User: The target is a prepilin-type N-terminal cleavage/methylation domain-containing protein from Nostoc: MSCKAFQALGTSTASSFNQAQQSYYLNHERFSTSLSELQTNIEPKMGKYNFFVKTINSPKKHEITYFYAVSSLSGLKSYVSAVAVIPDVNSKNNDILTITITCETNSPSQNKPTDPQIKNTDLSCGKEQFEIKH

The starting binder is a nanobody: QLQLVESGGGLVQAGGSLRLSCTASGRSKVMGWFRQGPGKEREFVARIMVTFGSTYYADSVKGRFTISRDNAKNTLYLQMNSLKSEDTAVYYCAAQGRYGTLDPDTVDSWGKGTRVTVSS

In silico complex, binder last:
């Protein structure tokens, strides 16, 4: 019961991160590597969660950024989200799109969740996780 | 600024083939080839999205030229087949750090060029 209130911070923060990174990419043609750079109110530790970012801007790999909301309590689920760059297959002008996913662990966990996978133009959650829809 | 070094130019008979290479010193998002023939303006030949591999060609070279890239070697290629005298030009490698079409105004880095001469 009280776990749902704490977990709502994890999910809302992941959504805010995803939107902030999409906007950031439109302006900079790269993802931000830090929470402070995104001009959000996301502190590294808020509520019952520790927040982390991991960003890959290398042209040798998919451009993708991850957000982790890792529970500091044994009874709370943890979250991982991703924002990735994919080609706009309908564009003749070499345009791109950004896509997002947010994943919840099936069970409470204080460990960093496994990264979402990108395959072609699709994102999917890692093992023992499911996608949260908006 | 990226350093771009072209190679593979030379003299070739009409109907022949040639492969150009361009080694890049660093990261870009779109790469491609332009060419400048005698007395002409520099014109677009082909481009490739570095990460995604999508390609686009000028009408004058479609079906004859193939652009490709070796990501491990940071090397761009242009395979030129069925060469015509009209293909005689200095070929320039180009790179830009943003997505979109590859235009002279958006190109961040140019190679010095490699000369291709097609004799009849």
């Amino acid at each position: 019961m009280s776990c749902k209130a704490f977990q709502a911070l994890g999910t809302s923060t992941a959504s805010s991160f995803n939107q902030a990174q999409q906007s950031y990419y439109l302006n900079h043609e790269r993802f931000s590597t830090s929470l402070s750079e995104l001009q959000t109110n996301i502190e590294p530790k808020m509520g019952k969660y520790n927040f982390f970012v991991k960003t890959i801007n290398s042209p040798k790999k998919h451009e993708i950024t991850y957000f982790y909301a890792v529970s500091s309590l044994s009874g709370l689920k943890s979250y991982v989200s991703a924002v990735a760059v994919i080609p706009d297959v309908n564009s003749k002008n070499n345009d791109i799109l950004t896509i997002t996913i947010t994943c919840e662990t099936n069970s409470p966990s204080q460990n960093k969740p496994t990264d979402p996978q990108i395959k072609n133009t699709d994102l999917s959650c890692g093992k023992e996780q499911f996608e949260i829809k908006h | 600024q990226l350093q771009l070094v072209e190679s593979g130019g030379g003299l070739v008979q009409a109907g022949g083939s040639l492969r150009l290479s361009c080694t890049a010193s660093g990261r870009s998002k779109v790469m491609g080839w332009f060419r400048q023939g005698p007395g002409k303006e520099r014109e677009f030949v082909a481009r490739i999205m570095v990460t995604f591999g999508s390609t686009y060609y000028a009408d004058s070279v479609k079906g004859r030229f193939t652009i490709s890239r070796d990501n491990a070697k940071n090397t761009l290629y242009l395979q030129m087949n069925s060469l015509k005298s009209e293909d005689t030009a200095v070929y320039y490698c180009a790179a830009q750090g943003r997505y979109g079409t590859l235009d002279p105004d958006t190109v961040d880095s140019w190679g010095k060029g490699t000369r291709v001469t097609v004799s009849s």

Where do they meet?

Expert: The site is mostly target loops, around Glu29, from Pro59 to Glu63 and from Asp88 to Asp95, along with helical Tyr25 and strand residues Val85, Ile86, Pro87 and Ile96. Numbering is sequential along each chain and follows no antibody scheme. Every structure and binding outcome here is a computed prediction, not a measurement.

User: Binder Ser54 has no steady target contact. Does Ser54→Leu make the nanobody less effective at binding?

Expert: No, it is predicted to be more effective, and this mutant becomes the incumbent, the best design so far and the base for further replacements. Leu54 rests against target Pro87, probably because its longer, nonpolar side chain reaches a ring that serine cannot cover.

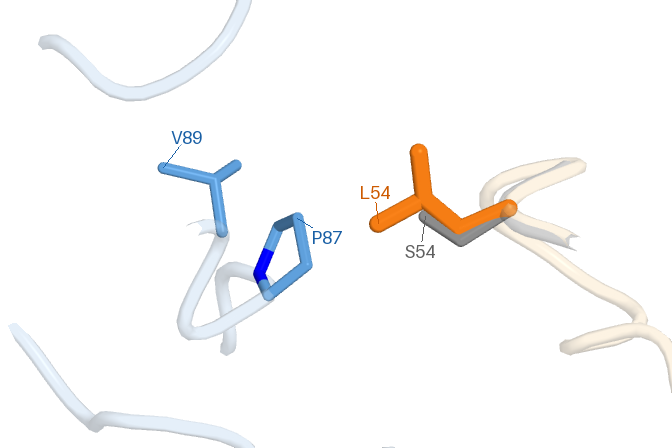
Ser54→Leu near target Pro87 and Val89, with the old side chain gray, the new one orange and target residues blue. Only one of the repeated predictions is pictured each time, with dashes for its possible hydrogen bonds; some don't hold up in repeat predictions, and the text doesn't count them.

User: Binder Thr51 hydrogen-bonds to the backbone of target Pro59, and binder Gly100 pairs backbone to backbone with target Asn94. Is binding enhanced by Thr51→Asn with Gly100→Arg?

Expert: No, predicted binding is greatly diminished, and the incumbent stays. No reliable bound arrangement emerges. Either replacement could disturb a hydrogen bond to the target backbone, so neither can be singled out.

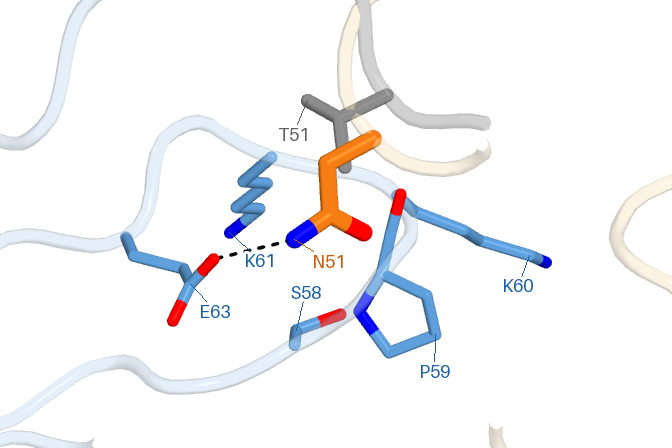
Thr51→Asn near target Pro59, Lys60, Lys61 and Glu63.

User: Binder Arg47 hydrogen-bonds to the target's Lys92 backbone and to its Asn94, which it also lies against. Would Arg47→Asn make binding worse or better?

Expert: Far better, by prediction, so Asn47 joins Leu54 in the incumbent. It keeps only the Asn94 hydrogen bond, while binder Val30 gains contact with that residue and the binder's Gly100 backbone adds a bond to it. Binder Thr101 stops packing against target Asn93, and binder Lys62 comes near the like-charged target Lys92. A shorter, neutral side chain may let this lysine-bearing loop settle more closely.

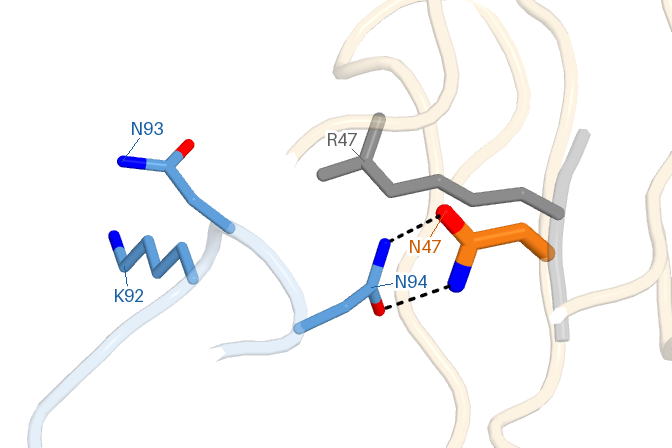
Arg47→Asn near target Lys92, Asn93 and Asn94.

User: Binder Val30 now touches target Asn94. Does Val30→Tyr reduce affinity?

Expert: Yes, predicted affinity falls sharply, so valine stays. The mutant cannot be placed on the target with confidence. A large aromatic ring may not fit where the compact valine meets the loop.

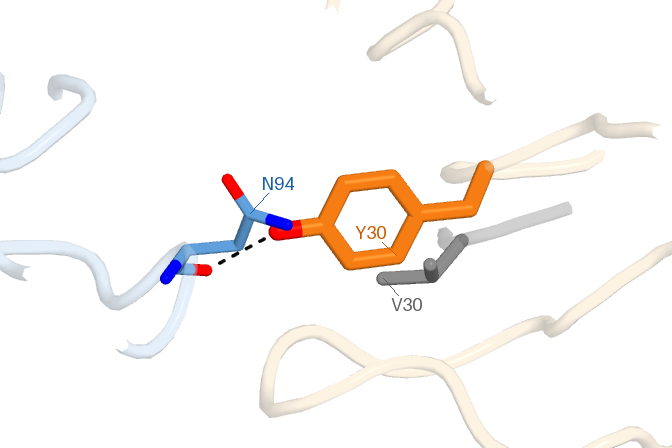
Val30→Tyr beside target Asn94.

User: In the incumbent, Thr51 grazes target Lys61 and His62, while binder Tyr99 contacts target Ile96 and hydrogen-bonds through its backbone to target Glu29. Would Thr51→Glu with Tyr99→Asp bind any differently?

Expert: Yes, far more weakly in the model, and neither is kept. There is no trustworthy complex to inspect. Added negative charges near target Glu29 and Glu63 could be repelled, and losing the ring could uncover Ile96, but the two replacements' effects cannot be separated.

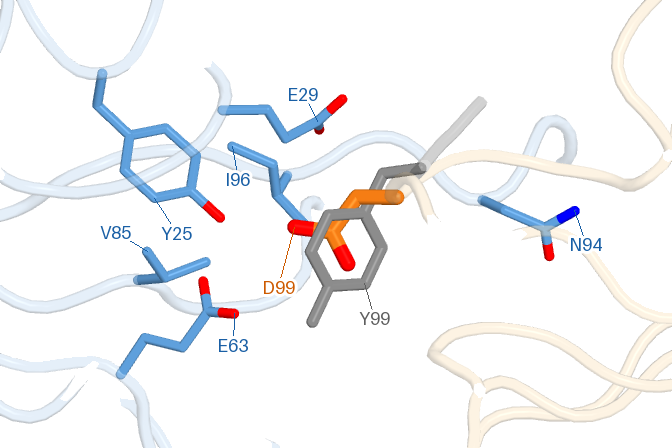
Tyr99→Asp, laid onto the earlier design's pose, near target Tyr25, Glu29, Glu63 and Ile96.

User: Binder Val30 sits against target Asn94, which binder Leu102 only brushes. Do Val30→Ser and Leu102→Thr render the binder less effective?

Expert: Yes, it is predicted to be much less effective, and the incumbent stands. The binding arrangement becomes uncertain. Both side chains become smaller and more polar, perhaps removing support around Asn94 or within the nanobody's own loops.

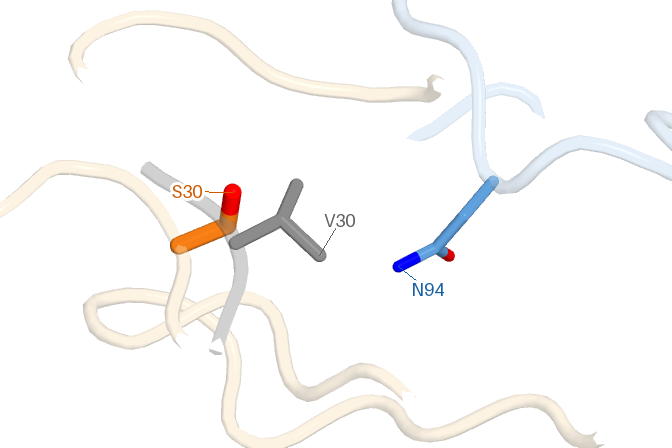
Val30→Ser beside target Asn94.

User: Binder Phe52 nestles against target His62, Val85, Ile86 and Pro87. Does Phe52→Met enhance binding?

Expert: No, modelled binding is diminished, so phenylalanine remains. Methionine keeps the strand contacts but loses His62, and target Pro59 now touches binder Thr51 instead of binder Arg27. A broad, rigid ring probably spans this patch better than a flexible chain.

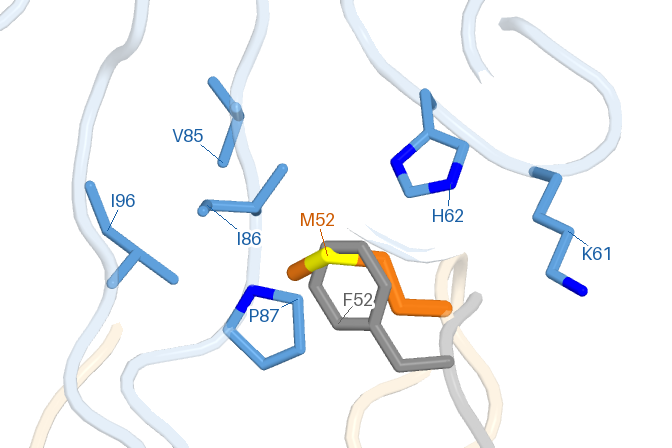
Phe52→Met among target His62, Val85, Ile86 and Pro87.

User: Binder Lys29 forms a salt bridge with target Glu63 and hydrogen-bonds to the target's Tyr25 and Glu29 backbone. Would Lys29→Asn be worse or better?

Expert: Far worse, according to the prediction, and it is dropped. No convincing complex results. Asparagine is neutral and probably too short to link those partners as lysine's charged tip does.

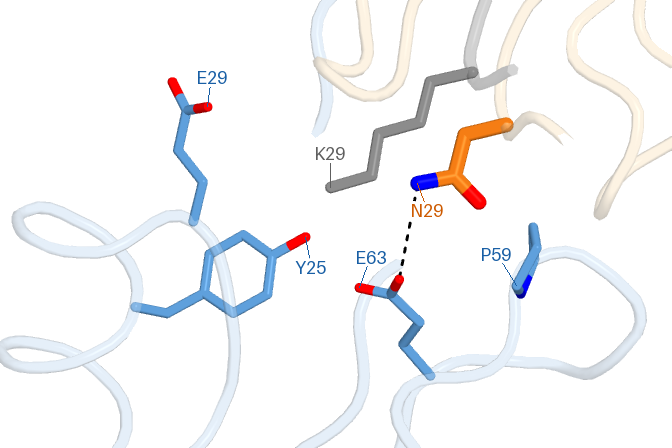
Lys29→Asn near target Tyr25, Glu29, Pro59 and Glu63.

User: Binder Gly100 holds target Asn94 through backbone hydrogen bonds. Does Gly100→Asn lower affinity?

Expert: Yes, computed affinity drops steeply, so glycine stays. The mutant has no dependable placement. Adding a side chain may crowd the closely paired backbones or disfavor a bend that glycine adopts easily.

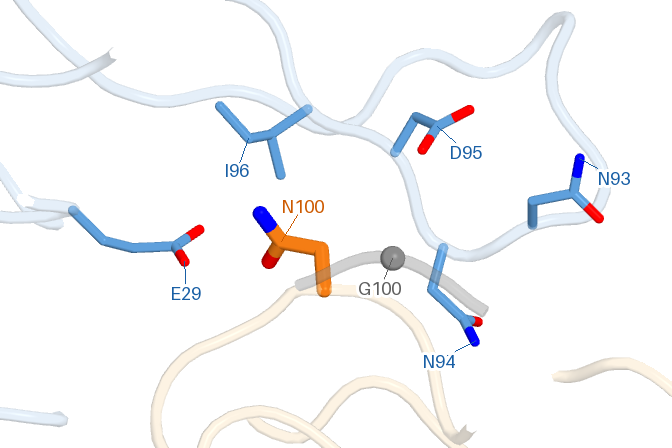
Gly100→Asn, laid onto the earlier design's pose, near target Glu29, Asn93, Asn94, Asp95 and Ile96.

User: Binder Thr101 shares a backbone-to-backbone hydrogen bond with target Asn93. Would Thr101→Leu bind any differently from the incumbent?

Expert: No, predicted binding is essentially the same, and the incumbent keeps threonine. Leucine preserves the bond and adds packing against Asn93. Extra nonpolar contact with this polar residue apparently earns little.

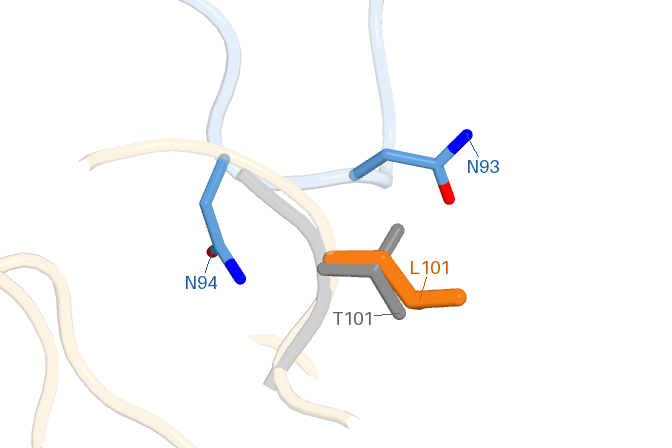
Thr101→Leu near target Asn93 and Asn94.

User: Binder Met49 lies against target Pro87 and Asn94. Does Met49→Gly make binding less effective?

Expert: Yes, far less effective in the prediction, so methionine is retained. The bound position is no longer well defined. Removing the side chain likely leaves a gap where it bridges the target's strand and loop.

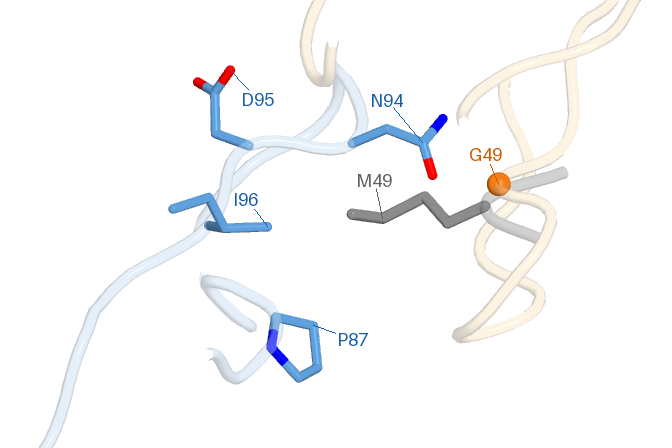
Met49→Gly near target Pro87, Asn94, Asp95 and Ile96.

User: Binder Lys29 links target Tyr25, Glu29 and Glu63, and binder Thr101 bonds to the target's Asn93 backbone. Is binding enhanced by Lys29→Arg with Thr101→Pro?

Expert: Yes, predicted binding is enhanced, and both enter the incumbent. Arg29 keeps lysine's hydrogen bonds and salt bridge. Pro101, which has no backbone NH, loses the bond to Asn93 but rests against it, and binder Arg98 gains packing with target Glu29. Arginine's broad charged group may serve its partners better, and proline may stiffen the loop, but this mutant alone cannot assign the credit.

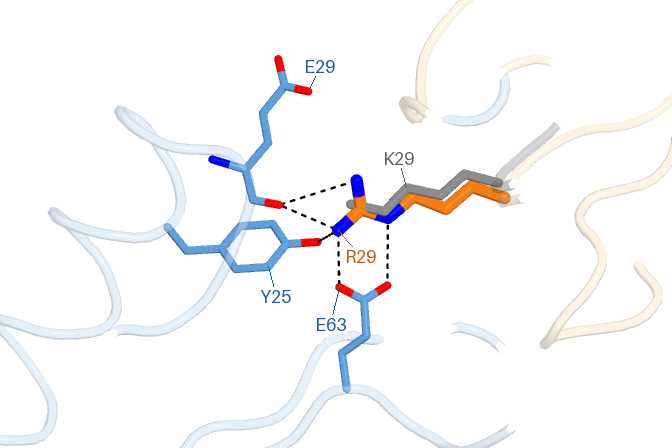
Lys29→Arg near target Tyr25, Glu29 and Glu63.

User: Binder Gly100 still makes its backbone bonds to target Asn94. Would Gly100→Pro make binding worse or better?

Expert: Much worse, as modelled, and the incumbent is unchanged. No credible docking remains. Proline cannot donate a backbone hydrogen bond and restricts the chain's angles, either of which could spoil the pairing.

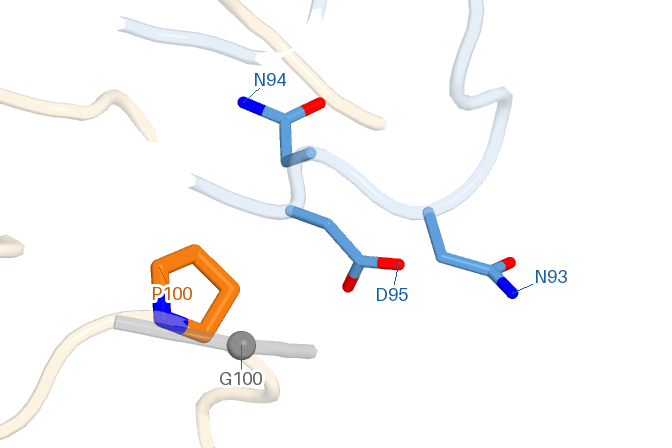
Gly100→Pro near target Asn93, Asn94 and Asp95.

User: Binder Ser28 just skims target Pro59. Does Ser28→Thr, together with Gly100→Arg at that backbone contact with target Asn94, reduce affinity?

Expert: Yes, affinity is predicted to decrease, and neither is carried forward. Thr28 still skims Pro59. Arg100's backbone keeps a bond to Asn94, but the backbone-to-backbone pairing is gone. Binder Phe52 gains contact with target Ile96, while binder Arg27 and Tyr56 lose their packing against target Lys60 and Asn94, respectively. The lost pairing points to Arg100, though the mutant does not isolate it.

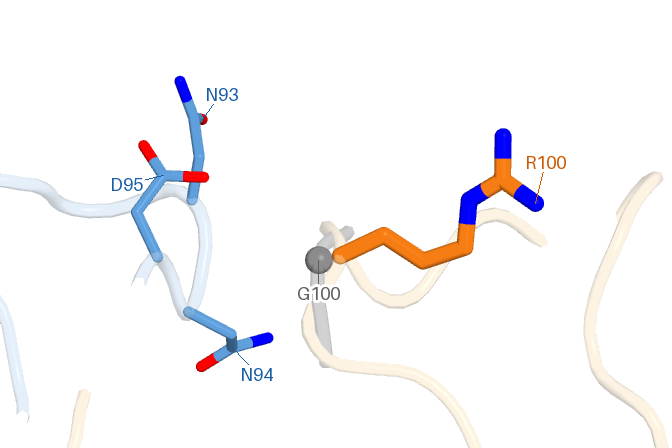
Gly100→Arg near target Asn93, Asn94 and Asp95.

User: Binder Arg29 hydrogen-bonds to target Tyr25 and Glu29 and forms a salt bridge with target Glu63. Would Arg29→His change binding?

Expert: Yes, it is expected to bind more weakly, so arginine stays. Histidine touches target Pro59 and hydrogen-bonds to Glu63, but loses the salt bridge and the other bonds. Binder Tyr99 also loses a hydrogen bond to Glu63. A shorter, mostly neutral side chain seems a poor match for this acidic spot.

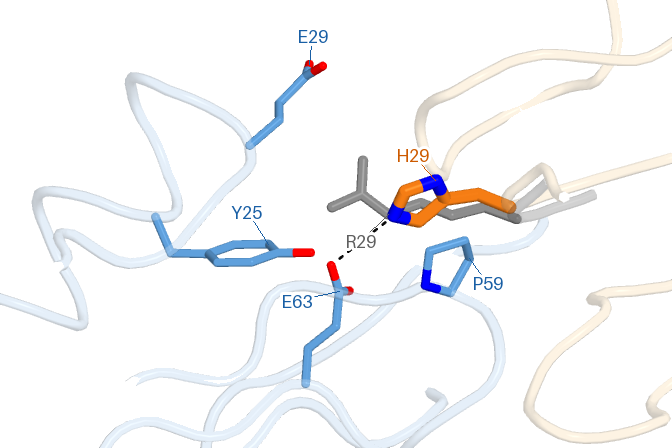
Arg29→His near target Tyr25, Glu29, Pro59 and Glu63.

User: Starting from those same arginine contacts, does Arg29→Lys leave the binder less effective?

Expert: Yes, less effective by prediction, and the incumbent holds. Lysine keeps the salt bridge but loses the bonds to target Tyr25 and Glu29, and binder Arg98 no longer packs against Glu29. With Pro101 present, arginine itself therefore matters, probably because it donates hydrogen bonds across a wider span.

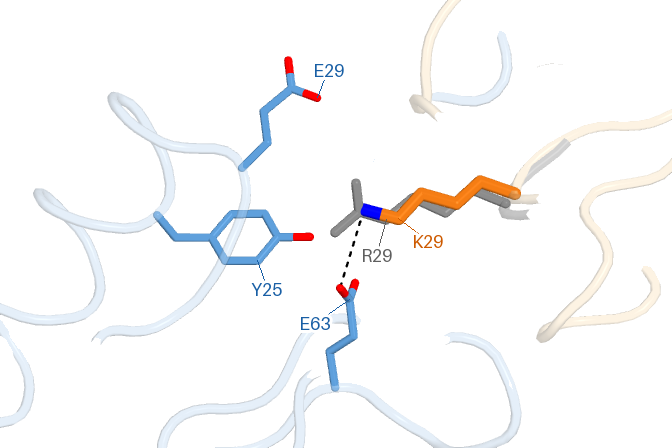
Arg29→Lys near target Tyr25, Glu29 and Glu63.

User: Which design ranks best overall?

Expert: The one carrying Lys29→Arg, Arg47→Asn, Ser54→Leu and Thr101→Pro. It is predicted to bind far better than the start, with a confidently modelled interface.

Its sequence is: QLQLVESGGGLVQAGGSLRLSCTASGRSRVMGWFRQGPGKEREFVANIMVTFGLTYYADSVKGRFTISRDNAKNTLYLQMNSLKSEDTAVYYCAAQGRYGPLDPDTVDSWGKGTRVTVSS

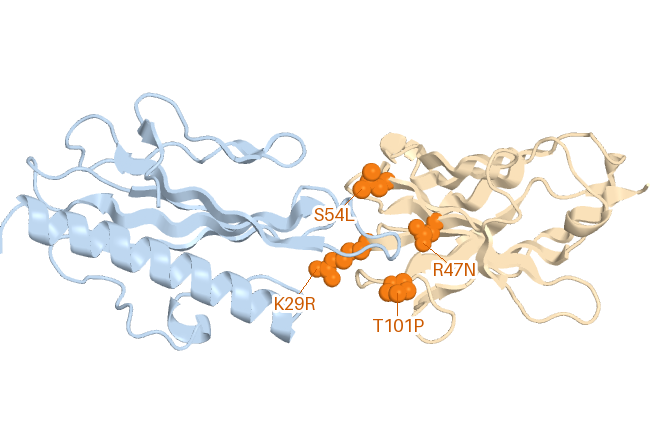
The whole final complex, with the target pale blue, the binder pale orange and side chains that differ from the start as orange spheres.

User: What does this target want from a binder?

Expert: The predictions favor a long, positive hydrogen-bond donor at binder position 29, preferably arginine, facing target Tyr25, Glu29 and Glu63. Around target Pro87 they favor nonpolar cover from binder Met49, Leu54 and an aromatic Phe52. Around target Asn94 they favor a close fit, with compact Val30, short polar Asn47 and Gly100 for backbone pairing. Binder position 101 is more tolerant.

They disfavor short, neutral residues at 29, a bulky ring at 30, arginine at 47, an empty space at 49 and replacing glycine at 100. Acids at 51 and 99, and small polar residues at 30 and 102, also look best avoided, though that evidence comes only from paired replacements.